The target is an ABM domain-containing protein.

Target sequence: MSNTRVRVVARVVALPDQVEEVKTILLGLIEPTRQEDGCIVYELLQNQKDPSDFTFVEEWESQELLNTHLATPHLTKAASQLQGLITAEPDIRVYQLLR

Starting minibinder sequence: SAVEEEEEGELFYQEMLRRYLEEGEPEGPAIGYYFILFGDLDPEEKEEVRRRKREAVRRGASPEEVFREAARKLLEVYRRREEEAQ

This is the structural model for those sequences.
């Protein structure tokens, strides 16, 4: 019972003139993140009606493995690269699955 | 339980931000911890943190110092929440 899977939804909204650069940075996270221990789902979505609006949908085997992900060089580099390219802080929320 | 793991995660992120600010831990991972904690703020609390960032930018602070000021304010908000919960 202590090894509970976690779900994450993270929204990143690019500045209007930075959509392609942000998209490239976020896509660059996919392969390295999927290779991490504990990564079950790591998917990037783009809002069909607003191309600047990106969302990651994630599933991790545990909080501990999510914490390890947050310290990886690929994630910390991407977070640095996004500075000045996005409208606001990424909206990152951690969820429990209800059903 | 997922609720218990969320609380442990929030306390962990707060401690790791504190270590970044006070004990010289690296900035990179602190950015991720910061974003998760920031996401759990209500709109007025988010504006408090954003205001602190704008103030630092107006002073000409470096990007890292802007982030450090934001992280300090974020921890202030969490400490205030703890005090109000008593």
């Amino acid at each position: 019972m202590s090894n509970t899977r976690v779900r994450v939804v993270a929204r990143v909204v690019a500045l209007p003139d930075q959509v392609e650069e942000v998209k490239t940075i976020l896509l660059g996270l996919i392969e390295p993140t999927r290779q991490e221990d504990g990564c079950i789902v790591y998917e990037l979505l783009q809002n069909q009606k607003d191309p600047s609006d990106f969302t990651f949908v994630e599933e991790w085997e545990s909080q501990e493995l999510l914490n390890t992900h947050l310290a990886t060089p690929h994630l910390t580099k991407a977070a640095s690269q996004l500075q000045g390219l996005i409208t606001a802080e990424p909206d990152i929320r951690v969820y429990q699955l209800l059903r | 339980s997922a609720v218990e793991e969320e609380e442990e995660g929030e306390l962990f992120y707060q401690e790791m931000l504190r270590r970044y600010l006070e004990e010289g831990e690296p900035e990179g991972p602190a950015i991720g911890y910061y974003f998760i904690l920031f996401g759990d703020l209500d709109p007025e609390e988010k504006e408090e943190v954003r205001r602190r960032k704008r103030e630092a930018v107006r002073r000409g602070a470096s990007p890292e110092e802007v982030f450090r000021e934001a992280a300090r304010k974020l921890l202030e908000v969490y400490r205030r929440r703890e005090e109000e919960a008593q």

All structures and binding outcomes described here are computed by a model; none has been measured.

## Mutant 1: Y33G

The swap Y33G, in helix 2 of the binder, is expected to reduce affinity relative to the starting design, which remains the reference. Y33 rests against the target's L70, whereas the glycine mutant cannot be placed on the target with confidence. Glycine removes the side chain and also makes the backbone more flexible, so the cost may come from loosening the helix.

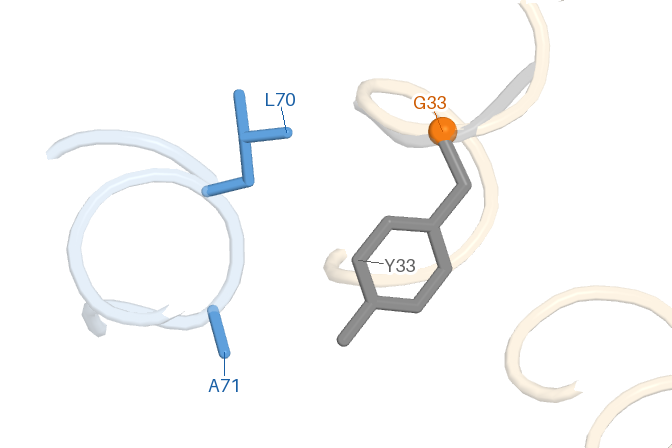
Y33G near the target's L70 and A71, with the old side chain in gray, the new residue in orange and target residues in blue. The close-ups each come from a single predicted structure, whose polar contacts are dashed; the discussion ignores those that don't recur across predictions.

## Mutant 2: F35W

With F35W in helix 2, predicted affinity is much higher. Phenylalanine touches the target's E89, P90 and I92; tryptophan keeps these partners and also reaches A79. Its larger ring probably fills the space between the target's helix and the following loop and strand more completely. Elsewhere, binder E5 and Y34 gain hydrogen bonds to target S2 and E89, respectively, and binder K46 no longer sits near the like charge of target R93. This mutant becomes the reference.

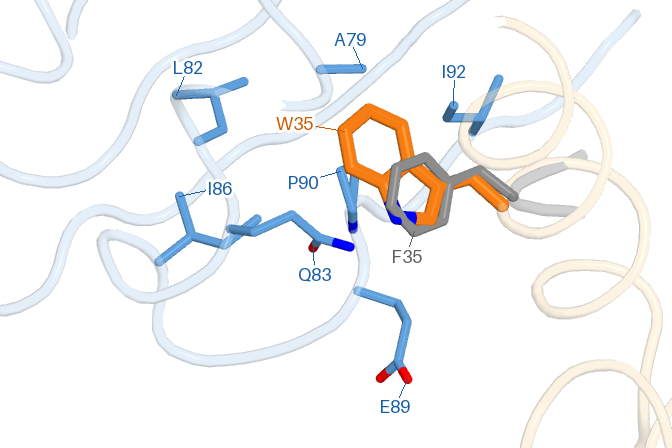
F35W among the target's A79, L82, Q83, I86, E89, P90 and I92.

## Mutant 3: F67H

F67H, in helix 4, makes the design less likely to bind, by the model. The binder's F67 only grazes target Q83, and histidine has no lasting contact. Binder Y34 also loses its hold on target E89, although Y33 gains a hydrogen bond to the backbone of target N67. These indirect changes suggest that the hydrophobic phenylalanine helps hold helix 2 in position. F67 stays.

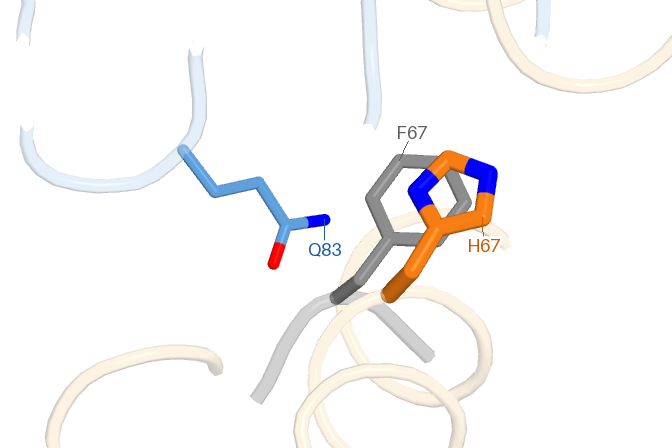
F67H beside the target's Q83.

## Mutant 4: W35L and K53H

Combining W35L in helix 2 with K53H in helix 3 is expected to reduce affinity sharply. In the reference, W35 spans the patch from target A79 to I92, and K53 forms a salt bridge with target E89. The mutant has no reliable bound structure. Leucine offers less surface than tryptophan, and histidine is shorter than lysine and mostly uncharged, so either could be responsible. Neither is kept.

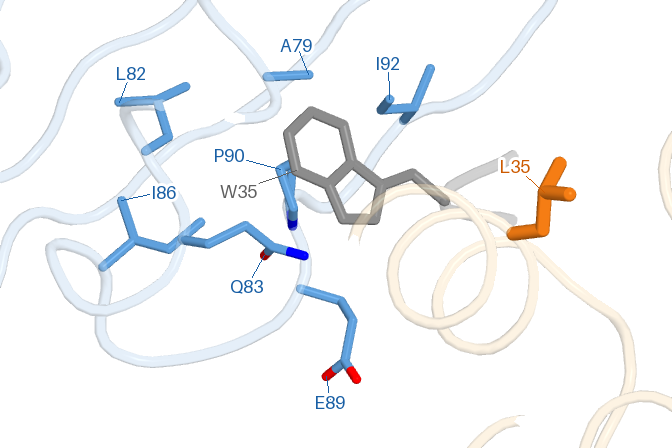
W35L, laid onto the reference pose, with the target's A79, L82, Q83, I86, E89, P90 and I92.

## Mutant 5: F12Y and I31L

Predicted affinity is lower with F12Y in helix 1 and I31L in helix 2. Tyrosine lies against target N67 just as phenylalanine does. I31 covers A79, S80 and Q83 on the target, but leucine retains only A79, and binder K46 again approaches a like charge, target R93. Isoleucine's branching may fit this surface better, though the pair does not separate the two effects. The reference is unchanged.

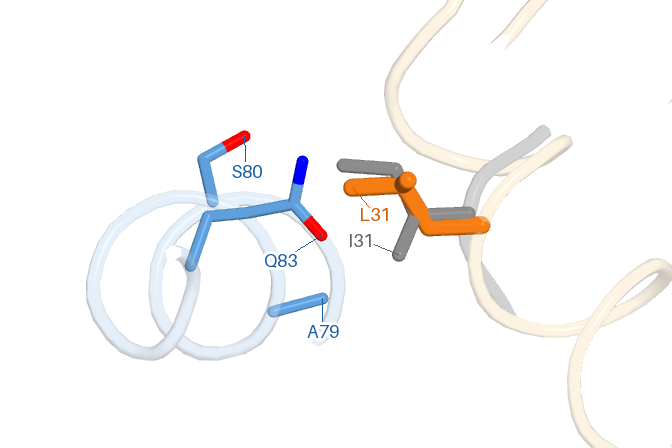
I31L against the target's A79, S80 and Q83.

## Mutant 6: F12L and I31P

At the same positions, F12L and I31P give a design that the model finds much less likely to bind. Leucine only brushes target Q63 and N67, while proline trades target S80 and Q83 for T76. The binder shifts: its G32 gains a backbone hydrogen bond with target L70, but its E5 and Y13 lose their hydrogen bonds to target S2 and Q63. Proline may distort this part of helix 2, and leucine may be too small to replace the ring. Both are dropped.

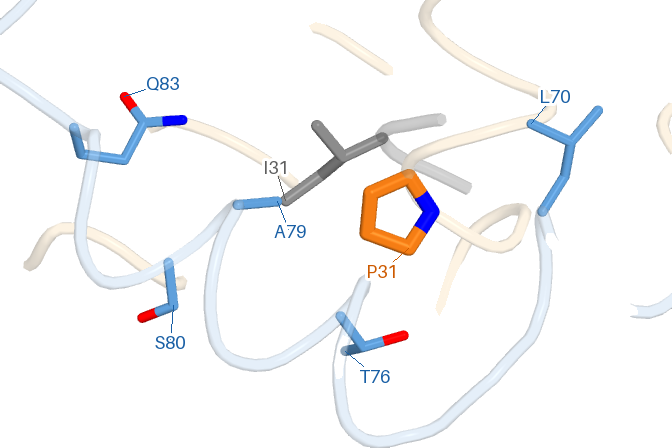
I31P with the target's L70, T76, A79, S80 and Q83.

## Mutant 7: K53A

K53A alone, in helix 3, is expected to reduce affinity greatly. Alanine cannot make lysine's salt bridge to target E89, and the model no longer settles on a binding mode. Because this is a single swap, the loss belongs to position 53. The likely reason is that the acidic residue on the target's loop needs a long, positively charged partner. The reference keeps K53.

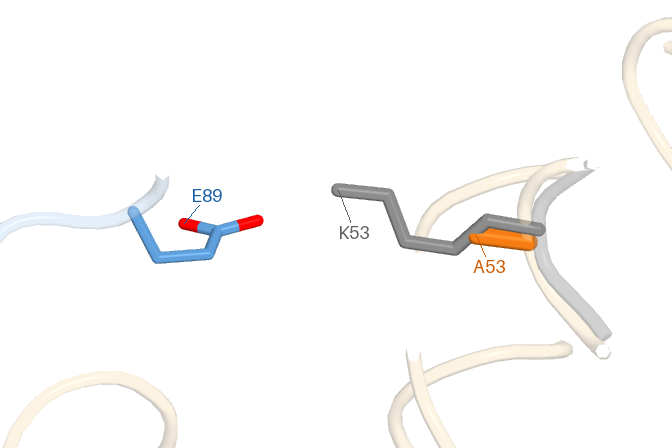
K53A opposite the target's E89.

## Mutant 8: R50P and K53I

With R50P and K53I, both in helix 3, predicted affinity is far lower. R50 and K53 each pair with the charge of target E89, and without them the placement of the binder is uncertain. Neither replacement is charged, and proline may also break the helix. The result agrees with K53A but cannot show how much R50 matters by itself. The pair is set aside.

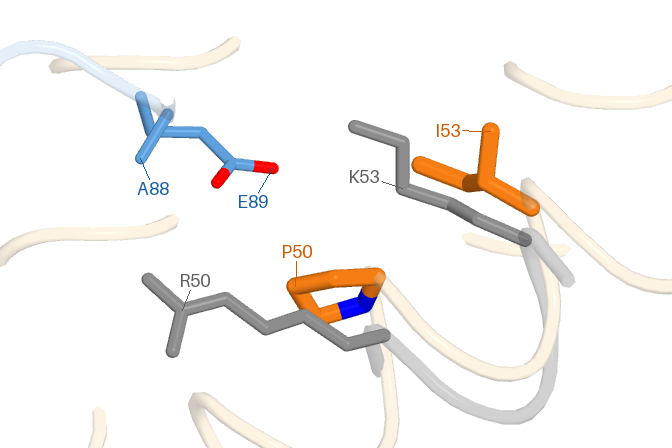
R50P and K53I, laid onto the reference pose, near the target's A88 and E89.

## Mutant 9: F12S and G28A

By the model, F12S in helix 1 together with G28A in helix 2 makes binding much less likely. In the reference, F12 leans on target N67 and G28 skims target T76; the mutant yields no trustworthy complex. Serine gives up a broad nonpolar surface, while alanine adds a methyl group where the two chains may have little room. Either explanation is plausible, and neither swap is carried forward.

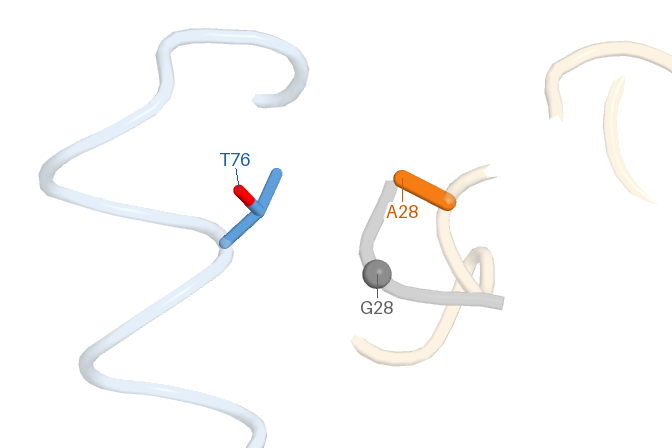
G28A, laid onto the reference pose, next to the target's T76.

## Mutant 10: A2Y and E5R

A2Y and E5R, early in helix 1, leave predicted affinity about the same. Tyrosine makes fuller contact with target Q96 than alanine does. Arginine stays against target S2 and, like glutamate, hydrogen-bonds to it, here through the serine's backbone. Binder P29 meanwhile loses touch with target A71. Contacts near the ends of the target chain may add little, and the reference stands.

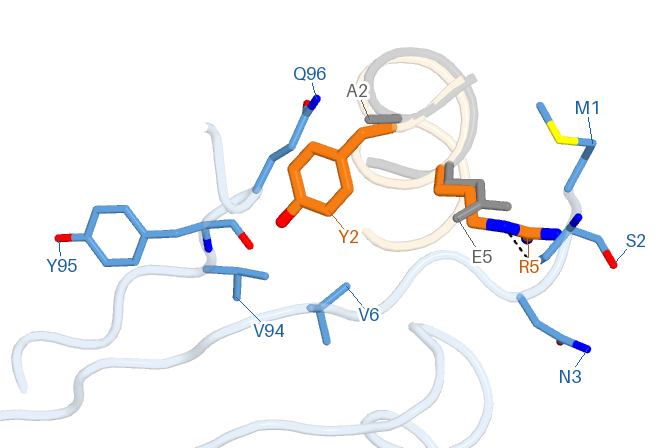
A2Y and E5R with the target's M1, S2, N3, V6, V94, Y95 and Q96.

## Mutant 11: Y34K and W35I

The neighboring helix 2 swaps Y34K and W35I are expected to reduce affinity substantially. Y34 lies against target E89 and hydrogen-bonds to it, while W35 covers the adjoining patch. No dependable pose emerges for the mutant. Lysine could in principle pair with the glutamate, but that possibility does not appear to offset losing both aromatic rings. Y34 and W35 remain.

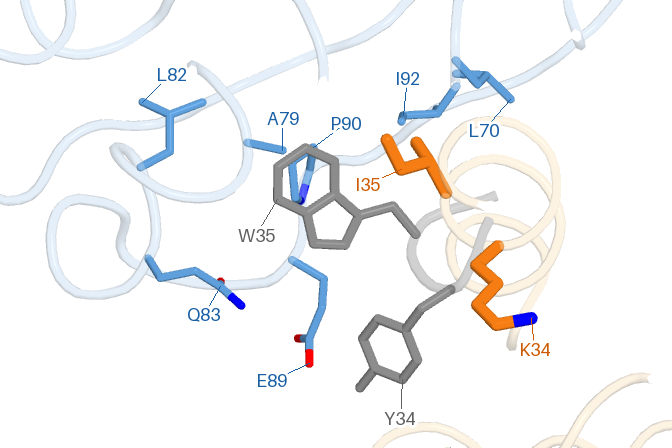
Y34K and W35I, laid onto the reference pose, with the target's L70, A79, L82, Q83, E89, P90 and I92.

## Mutant 12: A2E and L74I

With A2E in helix 1 and L74I in helix 4, the design is about as likely to bind as the reference, by the model. Glutamate gives up alanine's faint contacts with target T4 and Q96, and binder position 74 has no persistent target contact with either side chain. Both positions seem tolerant of these swaps, which are not adopted.

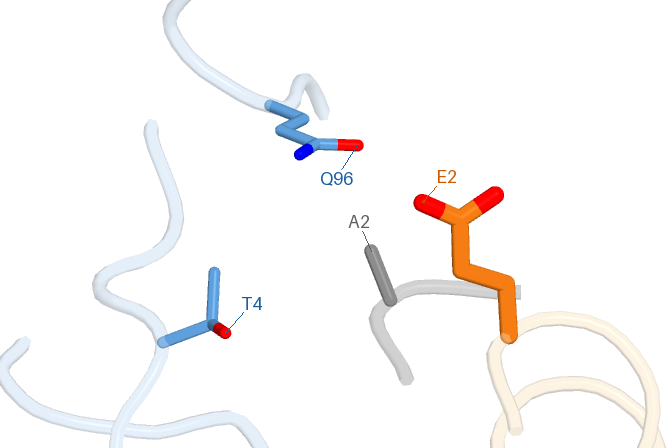
A2E near the target's T4 and Q96.

## Mutant 13: E5R and F12E

Predicted affinity is much lower for E5R with F12E, both in helix 1. This time arginine does not engage target S2. Glutamate at position 12 hardly reaches target N67, and binder I36 comes away from target L70. Since E5R is tolerated in mutant 10, suspicion falls on replacing the hydrophobic ring with a charge, although F12E is not tested alone. The reference holds.

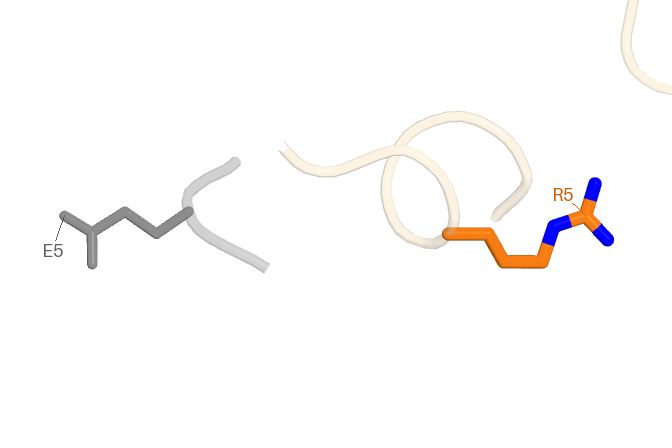
E5R, with the reference binder laid onto the new pose and no target residue close enough to be drawn.

## Mutant 14: Y13S and F38S

Y13S in helix 1 and F38S in helix 2 leave the design far less likely to bind, according to the model. Y13 hydrogen-bonds to target Q63 and N67 and sits against N67 and L70, while F38 flanks target E89. The mutant's binding geometry is unresolved. Serine has a hydroxyl, as tyrosine does, but is probably too short to reach the same partners or replace either ring's surface. Both swaps are discarded.

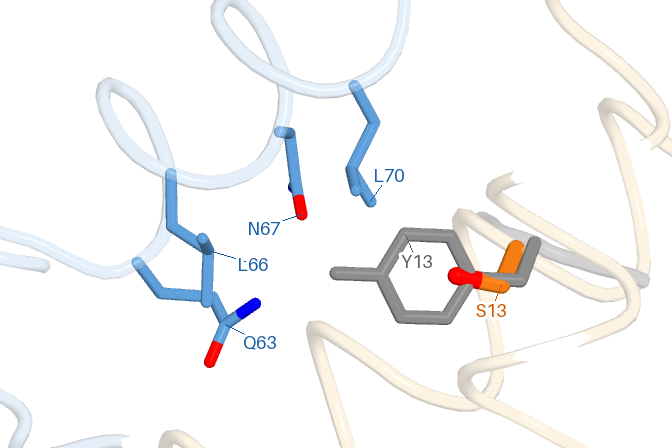
Y13S facing the target's Q63, L66, N67 and L70.

## Mutant 15: E6F and G32P

E6F in helix 1 and G32P in helix 2 are together expected to enhance affinity. Neither original residue contacts the target consistently. Phenylalanine now meets V94 on the target's strand, and proline nestles among target L70, L75, T76 and A79, although binder F12 loses contact with target N67. Both swaps cover largely nonpolar surface, so either or both may supply the gain. Proline often disrupts helices, but seems to be accommodated at this site early in helix 2. This mutant becomes the reference.

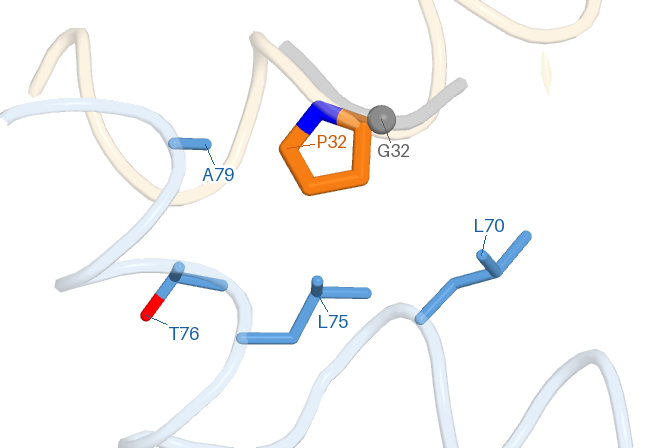
G32P among the target's L70, L75, T76 and A79.

## Mutant 16: Y33R and G39S

With Y33R and G39S, both in helix 2, predicted affinity is higher. Where glycine scarcely meets target I92, serine sits against it and hydrogen-bonds to the backbone of target P90 and I92. Arginine has only glancing contact with target L70 and A71. Binder F12 regains target N67, while P32 loses target T76.

The serine's hydrogen bonds are the most visible explanation, but neither swap is isolated. Tyrosine's fuller contact with target L70 appears dispensable here, which supports reading Y33G as a problem of helix stability. Both swaps enter the reference.

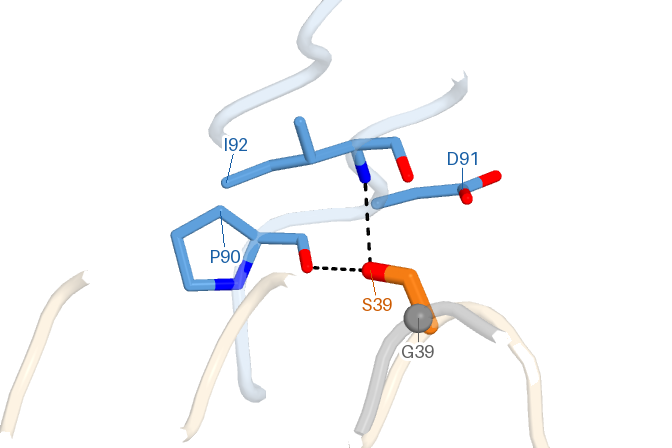
G39S alongside the target's P90, D91 and I92.

## Mutant 17: W35M and F38Y

W35M and F38Y, in helix 2, are expected to reduce affinity steeply. In the current reference, W35 touches target L82 as well as A79, E89, P90 and I92, and F38 borders target E89. The model cannot position the mutant convincingly. Flexible methionine is probably a poor substitute for a broad, rigid ring, though the added hydroxyl at position 38 could also contribute. Neither swap is retained.

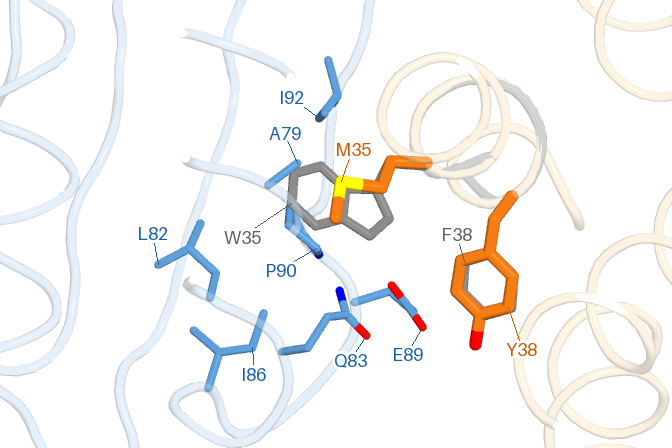
W35M and F38Y with the target's A79, L82, Q83, I86, E89, P90 and I92.

## Mutant 18: G28Y and W35F

G28Y with W35F, again in helix 2, makes binding much less likely, by the model. G28 lightly touches target T76 and S80, and W35 fills the patch around target L82; the mutant's pose is too uncertain to interpret. Returning to phenylalanine undoes the favorable swap of mutant 2, and a bulky tyrosine may also crowd the target's helix. The reference stays as it is.

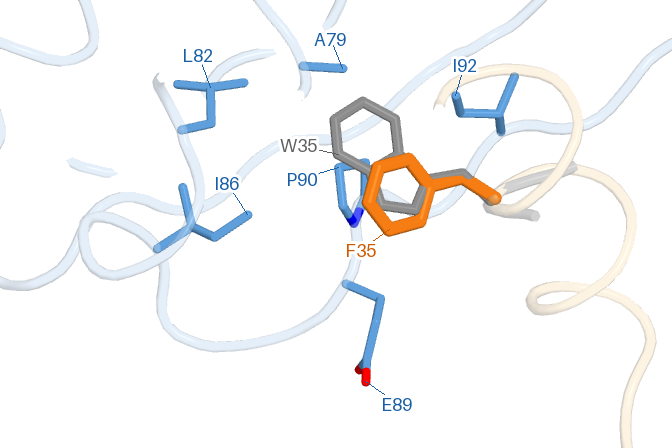
W35F among the target's A79, L82, I86, E89, P90 and I92.

## The resulting design

The best design overall is mutant 16, which carries E6F, G32P, Y33R, F35W and G39S. Its predicted affinity is much higher than that of the starting design, and its interface is modelled with confidence.

Final sequence: SAVEEFEEGELFYQEMLRRYLEEGEPEGPAIPRYWILFSDLDPEEKEEVRRRKREAVRRGASPEEVFREAARKLLEVYRRREEEAQ

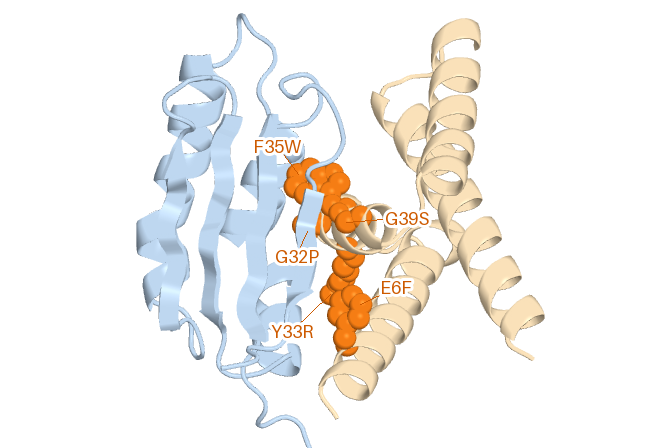
The whole final complex, with the target in pale blue, the binder in pale orange and side chains that differ from the start as orange spheres.

## What the predictions favor

The predictions favor a binder whose helix 2 carries most of the interface. The clearest preferences, each supported by a single swap, are tryptophan at position 35, reaching from target A79 and L82 to P90 and I92, and lysine at position 53, paired with target E89. The binder surrounds that glutamate with a further positive charge, R50, and the aromatic rings of Y34 and F38.

On the target's helical face, the favored design places nonpolar I31, P32 and I36, along with the rings of F12 and Y13, the latter hydrogen-bonding to target Q63 and N67. Along the target's strand, it uses a small hydrogen-bonding side chain at position 39 and a hydrophobic one at position 6. These preferences are less certain, since they rest on paired swaps or on contacts alone.

The predictions argue against shrinking W35, removing the charge of K53, placing glycine at position 33 or replacing the binder's F67 with histidine. More tentatively, they disfavor proline at positions 31 and 50, anything larger than glycine at 28, and small or charged replacements for the rings at 12, 13, 34 and 38. Binder positions 2 and 74 appear to matter little for the swaps tried.